The binder covered a mostly helical surface of a helix-turn-helix domain from Pseudomonadota. The surface ran from the domain's first helix, across its middle, to a tryptophan near the C-terminus, mixing hydrophobic side chains with charged and polar ones. The binder was a nanobody (VHH), numbered here sequentially along its chain rather than by an antibody scheme.

Target sequence: MIAGREVISSIEALMQARTLYRDANLTLGRLARRAGIPARQISGAINRTTGKNVSQYVNEFRIAEACQLLQSTDKPVAAIMFEAGFQTKSNFNREFRRVTGLSPVEWRQQKSGAA

Starting binder: QVQLQESGGGLVQAGGSLRLSCAASGNILSFLAMGWYRQAPGKERELVASITVNGSTNYADSVKGRFTISRDNAKNTVYLQMNSLKPEDTAVYYCAASLYLNGLSPDYGGGVGLYWGQGTQVTVSS

Computed backbone of the complex, before any changes:
């Protein structure tokens, strides 16, 4: 058995290869296979550490990338949504607000100083 | 390059107050969590307080009710108001900022996307 902190560290390292979370079809099974860690241990560690399910946890990496792209580029919000790994606007907007407390448009305006 | 610059440390008598500030400057990085760690001589660095971009806070049990963290999102600046200071609060206080919402949890395993300031000394005399 691997300690929960070590599980989280392993998953974070995999998320640095951004192509993993950008795949809208990423599953817990694929994540487990890539990490070499049983799926139950991954979901348990994430829930214990963050209080969130695996989908919410993965989406937080997607939203973090979206936040950077919204601030550093002038790409349309829809393009950023798809690049980050979301398939629908409703899911993206819900998760964006859950993670940041703002809409994507509000985020861009606040950080860029453009009113 | 991202730089975290702490200010507000110093010497204070027990029962006194200090206010720490940390400004993130430099580039295009957006931090989803900011906070403060501290390290006393002979001890491991510990999370003191953290705050997320959506306003959620976390405090070490030893500082609850005495310390208040706040954040100015527009300036990427985090503050720690430290009241009712005790000698055991004596430590170097480090500003930390994470690209990720959970990056400053004591149980969060990473270091991925985590940035540190140089530290500021807080000394509480009896």

All structures and changes in binding came from computation, and none was measured. Each design was built on and compared with the best so far, called the template. Mutations always refer to the binder.

## Design 1: N54D and G109I

Asn54 in CDR2 hydrogen-bonded to the backbone of target Arg98 and Val99 and rested on target Thr100, while Gly109 in CDR3 made no lasting contact. In silico, the variant's affinity fell far below the template's. No reliable complex emerged. Aspartate lacks asparagine's amide donor and may have suited the backbone carbonyls poorly, though stiffening the loop at 109 could also have hurt.

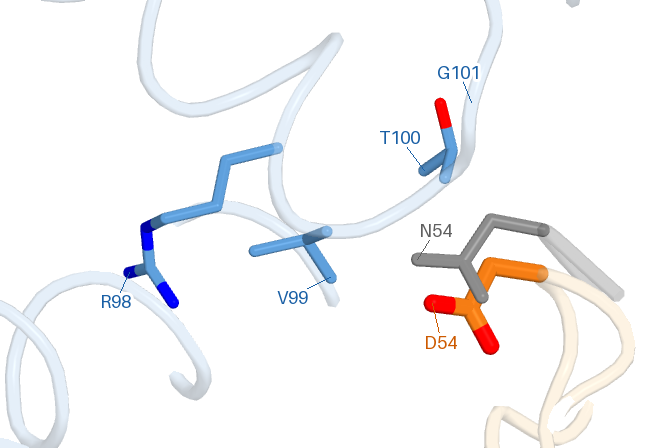
N54D beside target Arg98, Val99, Thr100 and Gly101, with the old side chain gray, the new one orange and target residues blue. These views use one predicted model apiece and draw its polar contacts as dashes; the text counts only contacts that most of the models share.

## Design 2: S30G and P106R

Ser30 in CDR1 hydrogen-bonded to target Gln71 and, through its backbone, Gln68, and lay against target Trp107. Pro106 had no regular partner. The pair appeared in the model to impair binding severely. Gly30 only grazed target Ala64 and Gln68, and Arg106 found no stable contact. The binder shifted, gaining some packing elsewhere but losing Asn54's hydrogen bonds. Both mutations could have loosened their loops.

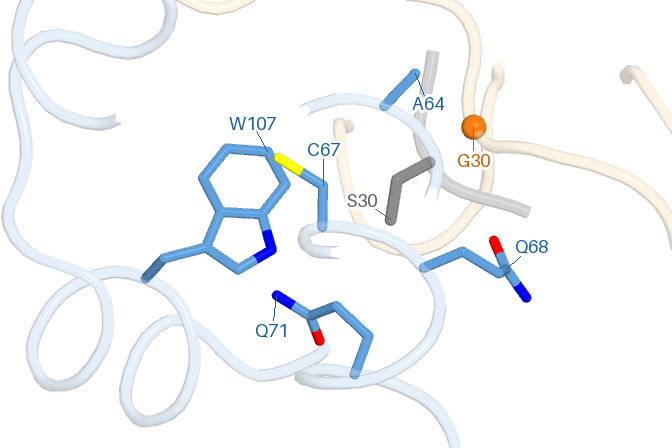
S30G with target Ala64, Cys67, Gln68, Gln71 and Trp107.

## Design 3: I28L and G110D

Ile28 in CDR1 packed against target Ser72, and Gly110 brushed target Glu12. This form was predicted to grip the target far less tightly. It docked differently, with Leu28 skimming target Arg22, Glu65 and Gln68 and Asp110 just reaching target Arg5. A carboxylate placed near Glu12 may have disfavored the original arrangement.

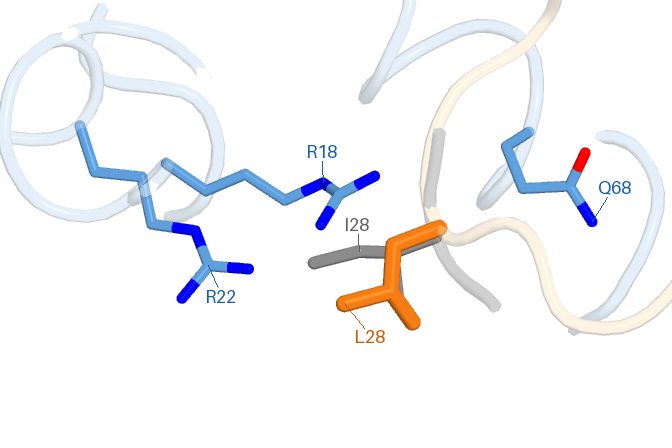
I28L with target Arg18, Arg22 and Gln68, the old binder superimposed on the new pose.

## Design 4: V53G and D107N

Val53 in CDR2 sat against target Thr100 and Trp107, while binder Asp107 lightly touched target Arg5. The computed effect was a large reduction in binding. The binder could not be placed with confidence. Glycine removed a hydrophobic side chain and asparagine a charge complementary to Arg5, and either loss may have mattered.

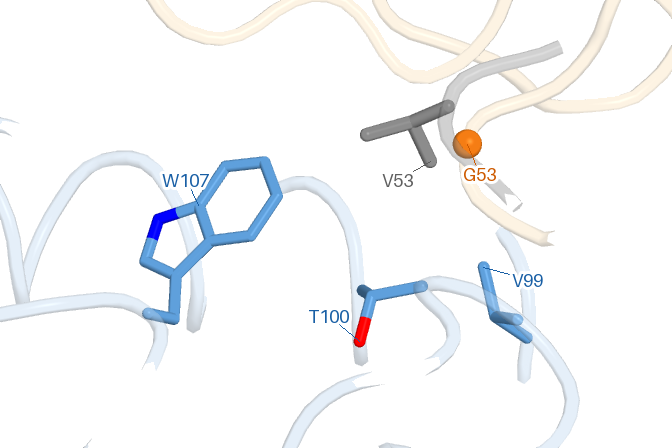
V53G with target Val99, Thr100 and Trp107.

## Design 5: N54W and L101S

Asn54 bonded to the target backbone at Arg98 and Val99, and Leu101 in CDR3 packed against target Glu60 and Val99. Together the mutations strongly disfavored predicted binding. No dependable pose was found. Tryptophan probably could not reproduce the small amide's bonds, and serine offered little nonpolar surface to Val99.

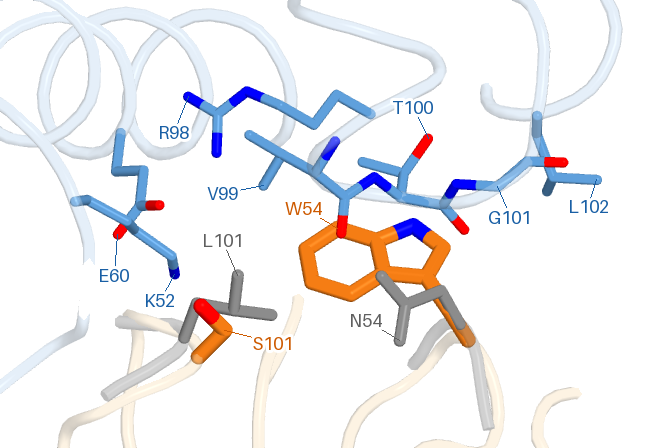
N54W and L101S overlaid on the earlier pose, with target Lys52, Glu60, Arg98, Val99, Thr100, Gly101 and Leu102.

## Design 6: L29H and S30L

Leu29 grazed target Gln68 and Gln71, the same glutamines that Ser30 hydrogen-bonded to. Introduced into this binder, the pair was a setback for modelled binding. His29 packed against target Gln71 and Lys111, and Leu30 kept only the contact with target Trp107. Asn54 also lost its hydrogen bonds, suggesting that the altered CDR1 disturbed the seating of CDR2.

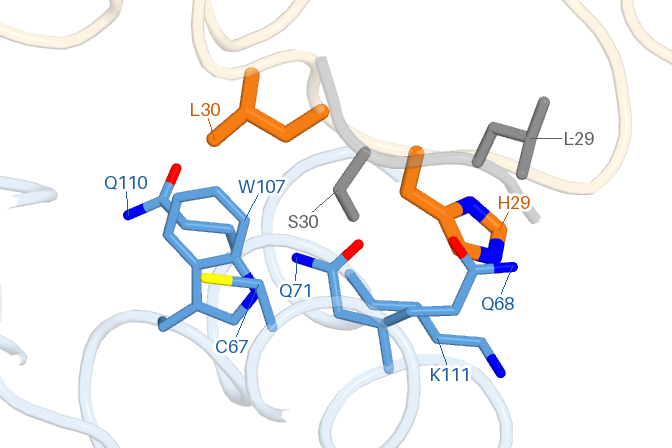
S30L and L29H with target Cys67, Gln68, Gln71, Trp107, Gln110 and Lys111.

## Design 7: S30L and L101K

Ser30 met target Gln68, Gln71 and Trp107, and Leu101 lay on target Glu60 and Val99. Computed affinity declined relative to the template. The binder adopted another pose, with Leu30 against target Cys67 and Trp107 and Lys101 bonded to the backbone of target Val99. No salt bridge to Glu60 appeared. Both Leu30 designs lacked the backbone bond to Gln68, hinting that leucine was too long here.

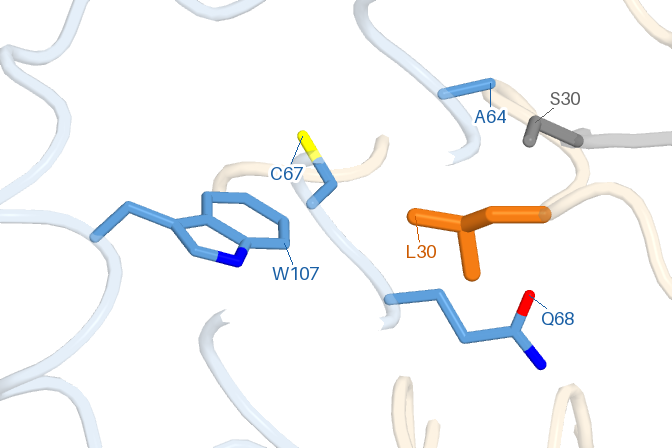
S30L with target Ala64, Cys67, Gln68 and Trp107, the old binder superimposed on the new pose.

## Design 8: S30V and L101I

The same positions changed again: Ser30, by the target's glutamines and Trp107, and Leu101, on target Glu60 and Val99. The mutations appeared to improve predicted binding greatly, and this design became the template. Val30 kept the backbone bond to Gln68 and packed against target Cys67, Gln68, Gln71 and Trp107. Ile101 retained leucine's partners, and binder Tyr108 gained contact with target Thr50. Compact, β-branched side chains may have fitted more snugly or steadied the loops, but their contributions could not be separated.

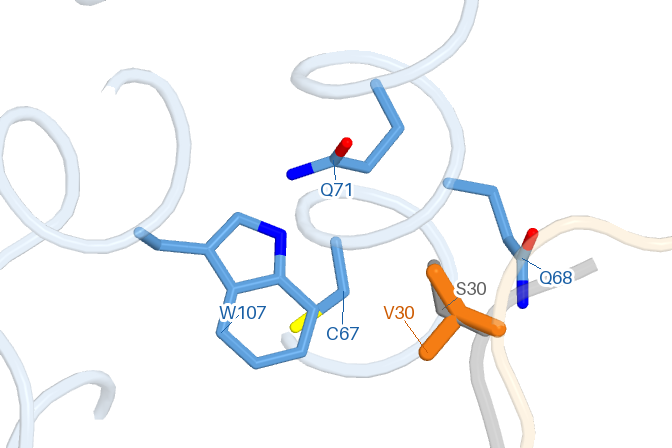
S30V with target Cys67, Gln68, Gln71 and Trp107.

## Design 9: D107K and Y108P

In the new template, Asp107 formed a salt bridge with target Arg5. Tyr108 packed against target Ile8, Glu12, Thr50 and Tyr57, hydrogen-bonding to Glu12 and Tyr57. The mutant was expected to hold the target much more weakly. It gave no trustworthy complex. Lysine would face a like charge, while proline would remove both ring packing and hydrogen bonds.

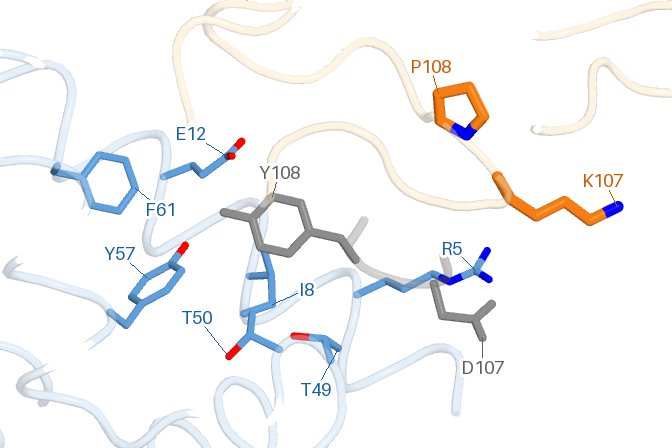
Y108P and D107K overlaid on the earlier pose, with target Arg5, Ile8, Glu12, Thr49, Thr50, Tyr57 and Phe61.

## Design 10: N54R and V112F

Asn54 still bonded to the backbone of target Arg98 and Val99. Val112 in CDR3 lay against target Glu12 and Gln16, with a backbone hydrogen bond to Glu12. The modelled effect was to reduce binding sharply. The docking was left unresolved. Arginine can donate hydrogen bonds but was perhaps too long, and phenylalanine may have crowded the target's first helix.

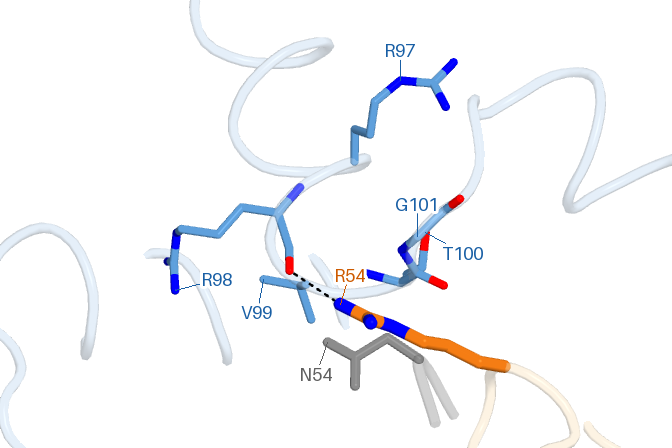
N54R with target Arg97, Arg98, Val99, Thr100 and Gly101.

## Design 11: L29F and V112F

Leu29 now rested on target Gln71 and Ser72, and Val112 on target Glu12 and Gln16. These substitutions heavily disfavored binding in the prediction. Again no credible pose formed. Sharing V112F with the previous design made that mutation a suspect, although it was never tested alone.

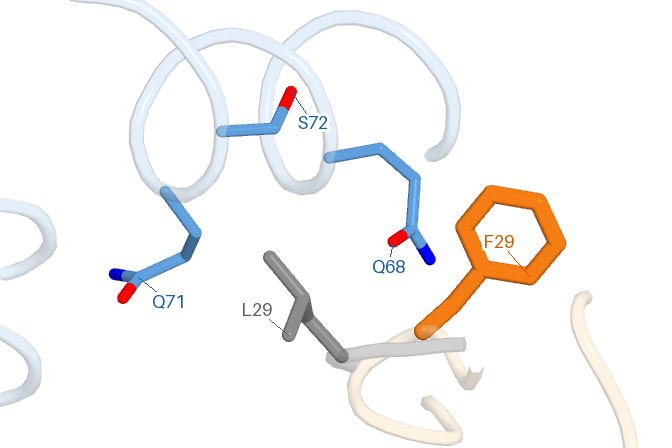
L29F overlaid on the earlier pose, with target Gln68, Gln71 and Ser72.

## Design 12: V30S and G111K

Val30 touched target Cys67, Gln68, Gln71 and Trp107, and Gly111 hydrogen-bonded through its backbone to target Glu12. The pair was an improvement for predicted binding and became the template, with Ile101 retained. Ser30 kept the backbone bond to Gln68 and the contact with Trp107, so valine's extra packing seemed dispensable. Binder Lys111 preserved the backbone bond to Glu12. Its positive charge may have complemented that glutamate, but no salt bridge was seen, and the contacts did not explain the gain.

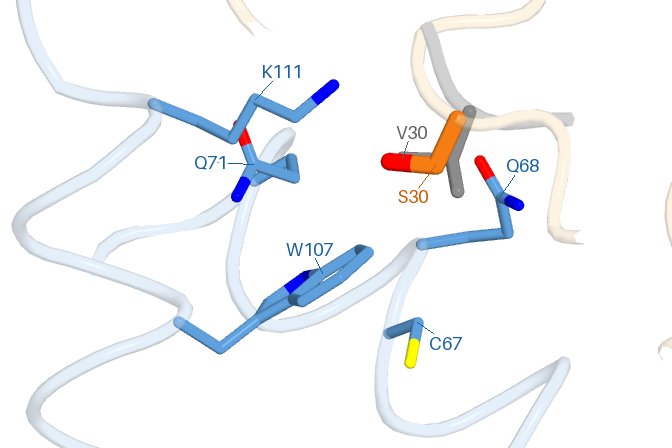
V30S with target Cys67, Gln68, Gln71, Trp107 and Lys111.

## Design 13: N102R and G110H

Asn102 in CDR3 packed against target Thr50 and hydrogen-bonded to target Lys52 and Glu60, while Gly110 skimmed target Ile8 and Glu12. In silico, affinity dropped steeply from the template's. No convincing complex was obtained. A short amide can both donate and accept hydrogen bonds, whereas arginine would bring bulk and a like charge to Lys52. Histidine may also have been too large at 110.

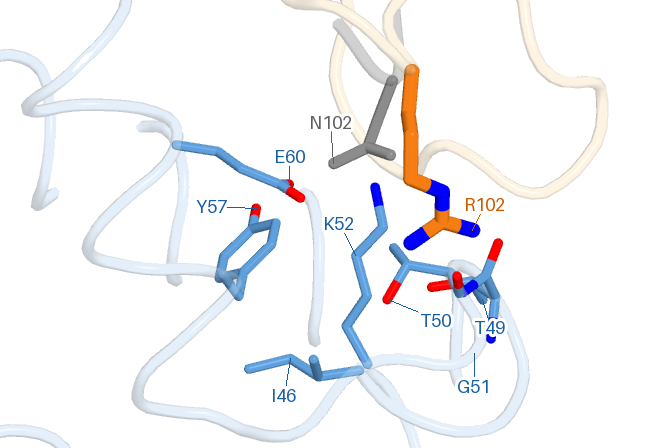
N102R overlaid on the earlier pose, with target Ile46, Thr49, Thr50, Gly51, Lys52, Tyr57 and Glu60.

## Design 14: I28V and Y108N

Ile28 by now only brushed target Gln68, while Tyr108 lay among target Ile8, Glu12, Thr50 and Tyr57. The mutations appeared to impair computed binding badly. Val28 stayed peripheral, and Asn108 merely grazed target Ile8, Ser9 and Glu12. Binder Lys111 and Val112 lost their backbone bonds to Glu12, and Asn102 its bond to target Lys52. The tyrosine had probably held much of CDR3 in place.

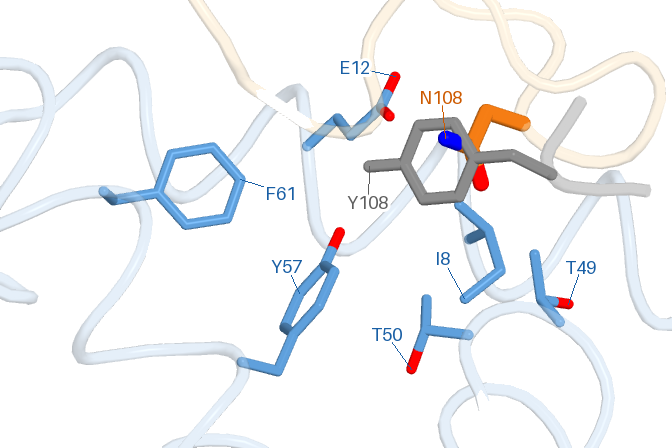
Y108N with target Ile8, Glu12, Thr49, Thr50, Tyr57 and Phe61.

## Design 15: V53I and N102L

Val53 packed against target Thr100 and Trp107, and Asn102 linked target Lys52 and Glu60. This variant had a far looser predicted grip. Ile53 additionally reached target Cys67, but Leu102 made only glancing contact with target Thr50 and Lys52. The binder shifted, giving Leu29 new packing while parting Ser30 from target Gln68 and Ile101 from Glu60. Leucine's inability to hydrogen-bond to the charged pair was a plausible cause, though isoleucine's added bulk may have contributed.

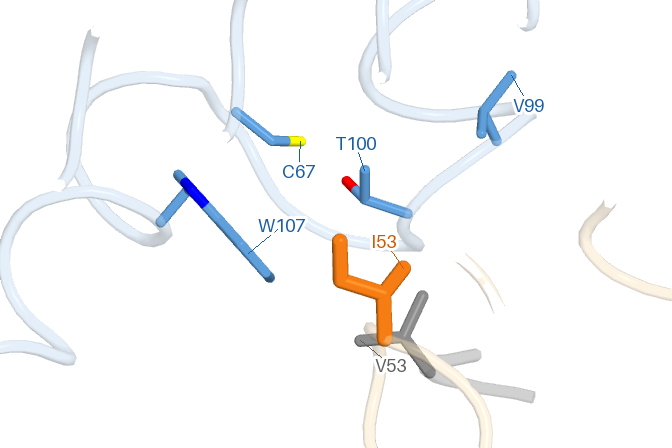
V53I with target Cys67, Val99, Thr100 and Trp107.

## Design 16: D107G and Y108D

Asp107 lightly touched target Thr49, and Tyr108 supplied ring packing and hydrogen bonds to target Glu12 and Tyr57. The predicted result was a large loss of binding. Neither new residue held a contact, binder Lys111 and Val112 again lost their bonds to Glu12, and Asn102 left target Thr50. Losing the ring probably released the loop, and Glu12 may have repelled the new aspartate.

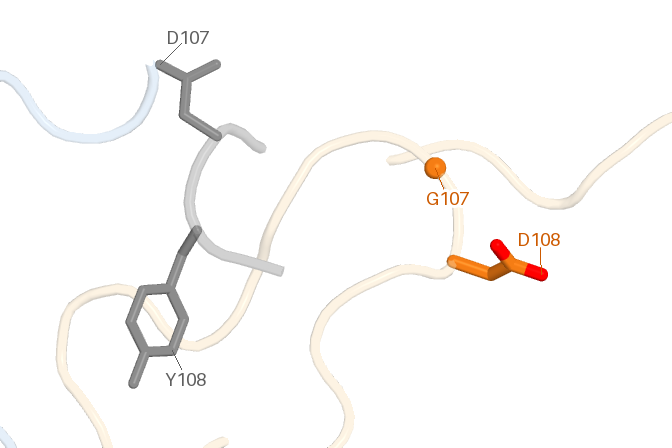
Y108D and D107G, with the old binder superimposed on the new pose and no target residue close enough to draw.

## What the target wants from a binder

Design 12 was the best overall, with far stronger predicted binding than the start and a confidently modelled interface. It differed from the start only by L101I and G111K.

Final binder: QVQLQESGGGLVQAGGSLRLSCAASGNILSFLAMGWYRQAPGKERELVASITVNGSTNYADSVKGRFTISRDNAKNTVYLQMNSLKPEDTAVYYCAASLYINGLSPDYGGKVGLYWGQGTQVTVSS

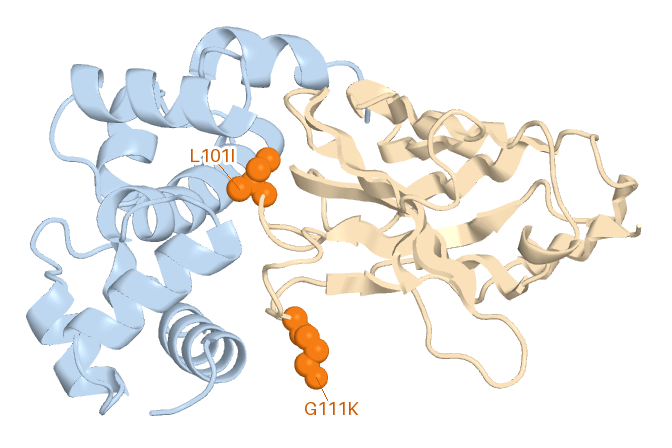
The final complex, with the target pale blue, the binder pale orange and side chains that differ from the start as orange spheres.

Every design changed two positions, so preferences at single sites remain inferences. In CDR3, the predictions favor tyrosine at 108, packing among target Ile8, Thr50 and Tyr57 and bonding to Glu12 and Tyr57. They favor a branched hydrophobic residue at 101, with isoleucine against target Val99, and a short amide at 102 between target Lys52 and Glu60. Lys111 and Val112 offered their backbones to Glu12. Tyr100, never varied, covered target Phe61 and Ala64.

In CDR1 and CDR2, the predictions favor serine or valine at 30, small enough to keep the backbone bond to target Gln68. Leu32 and Val53 joined that residue in packing on target Trp107, and Asn54 bonded to the backbone of target Val99.

The models argue against replacing binder Tyr108, Asn54 or Asn102, against glycine or leucine at 30, and against serine or lysine at 101. Replacing Gly110 or putting phenylalanine at 112 also accompanied large predicted losses. Extra packing did not appear to compensate for broken hydrogen bonds or a displaced binder.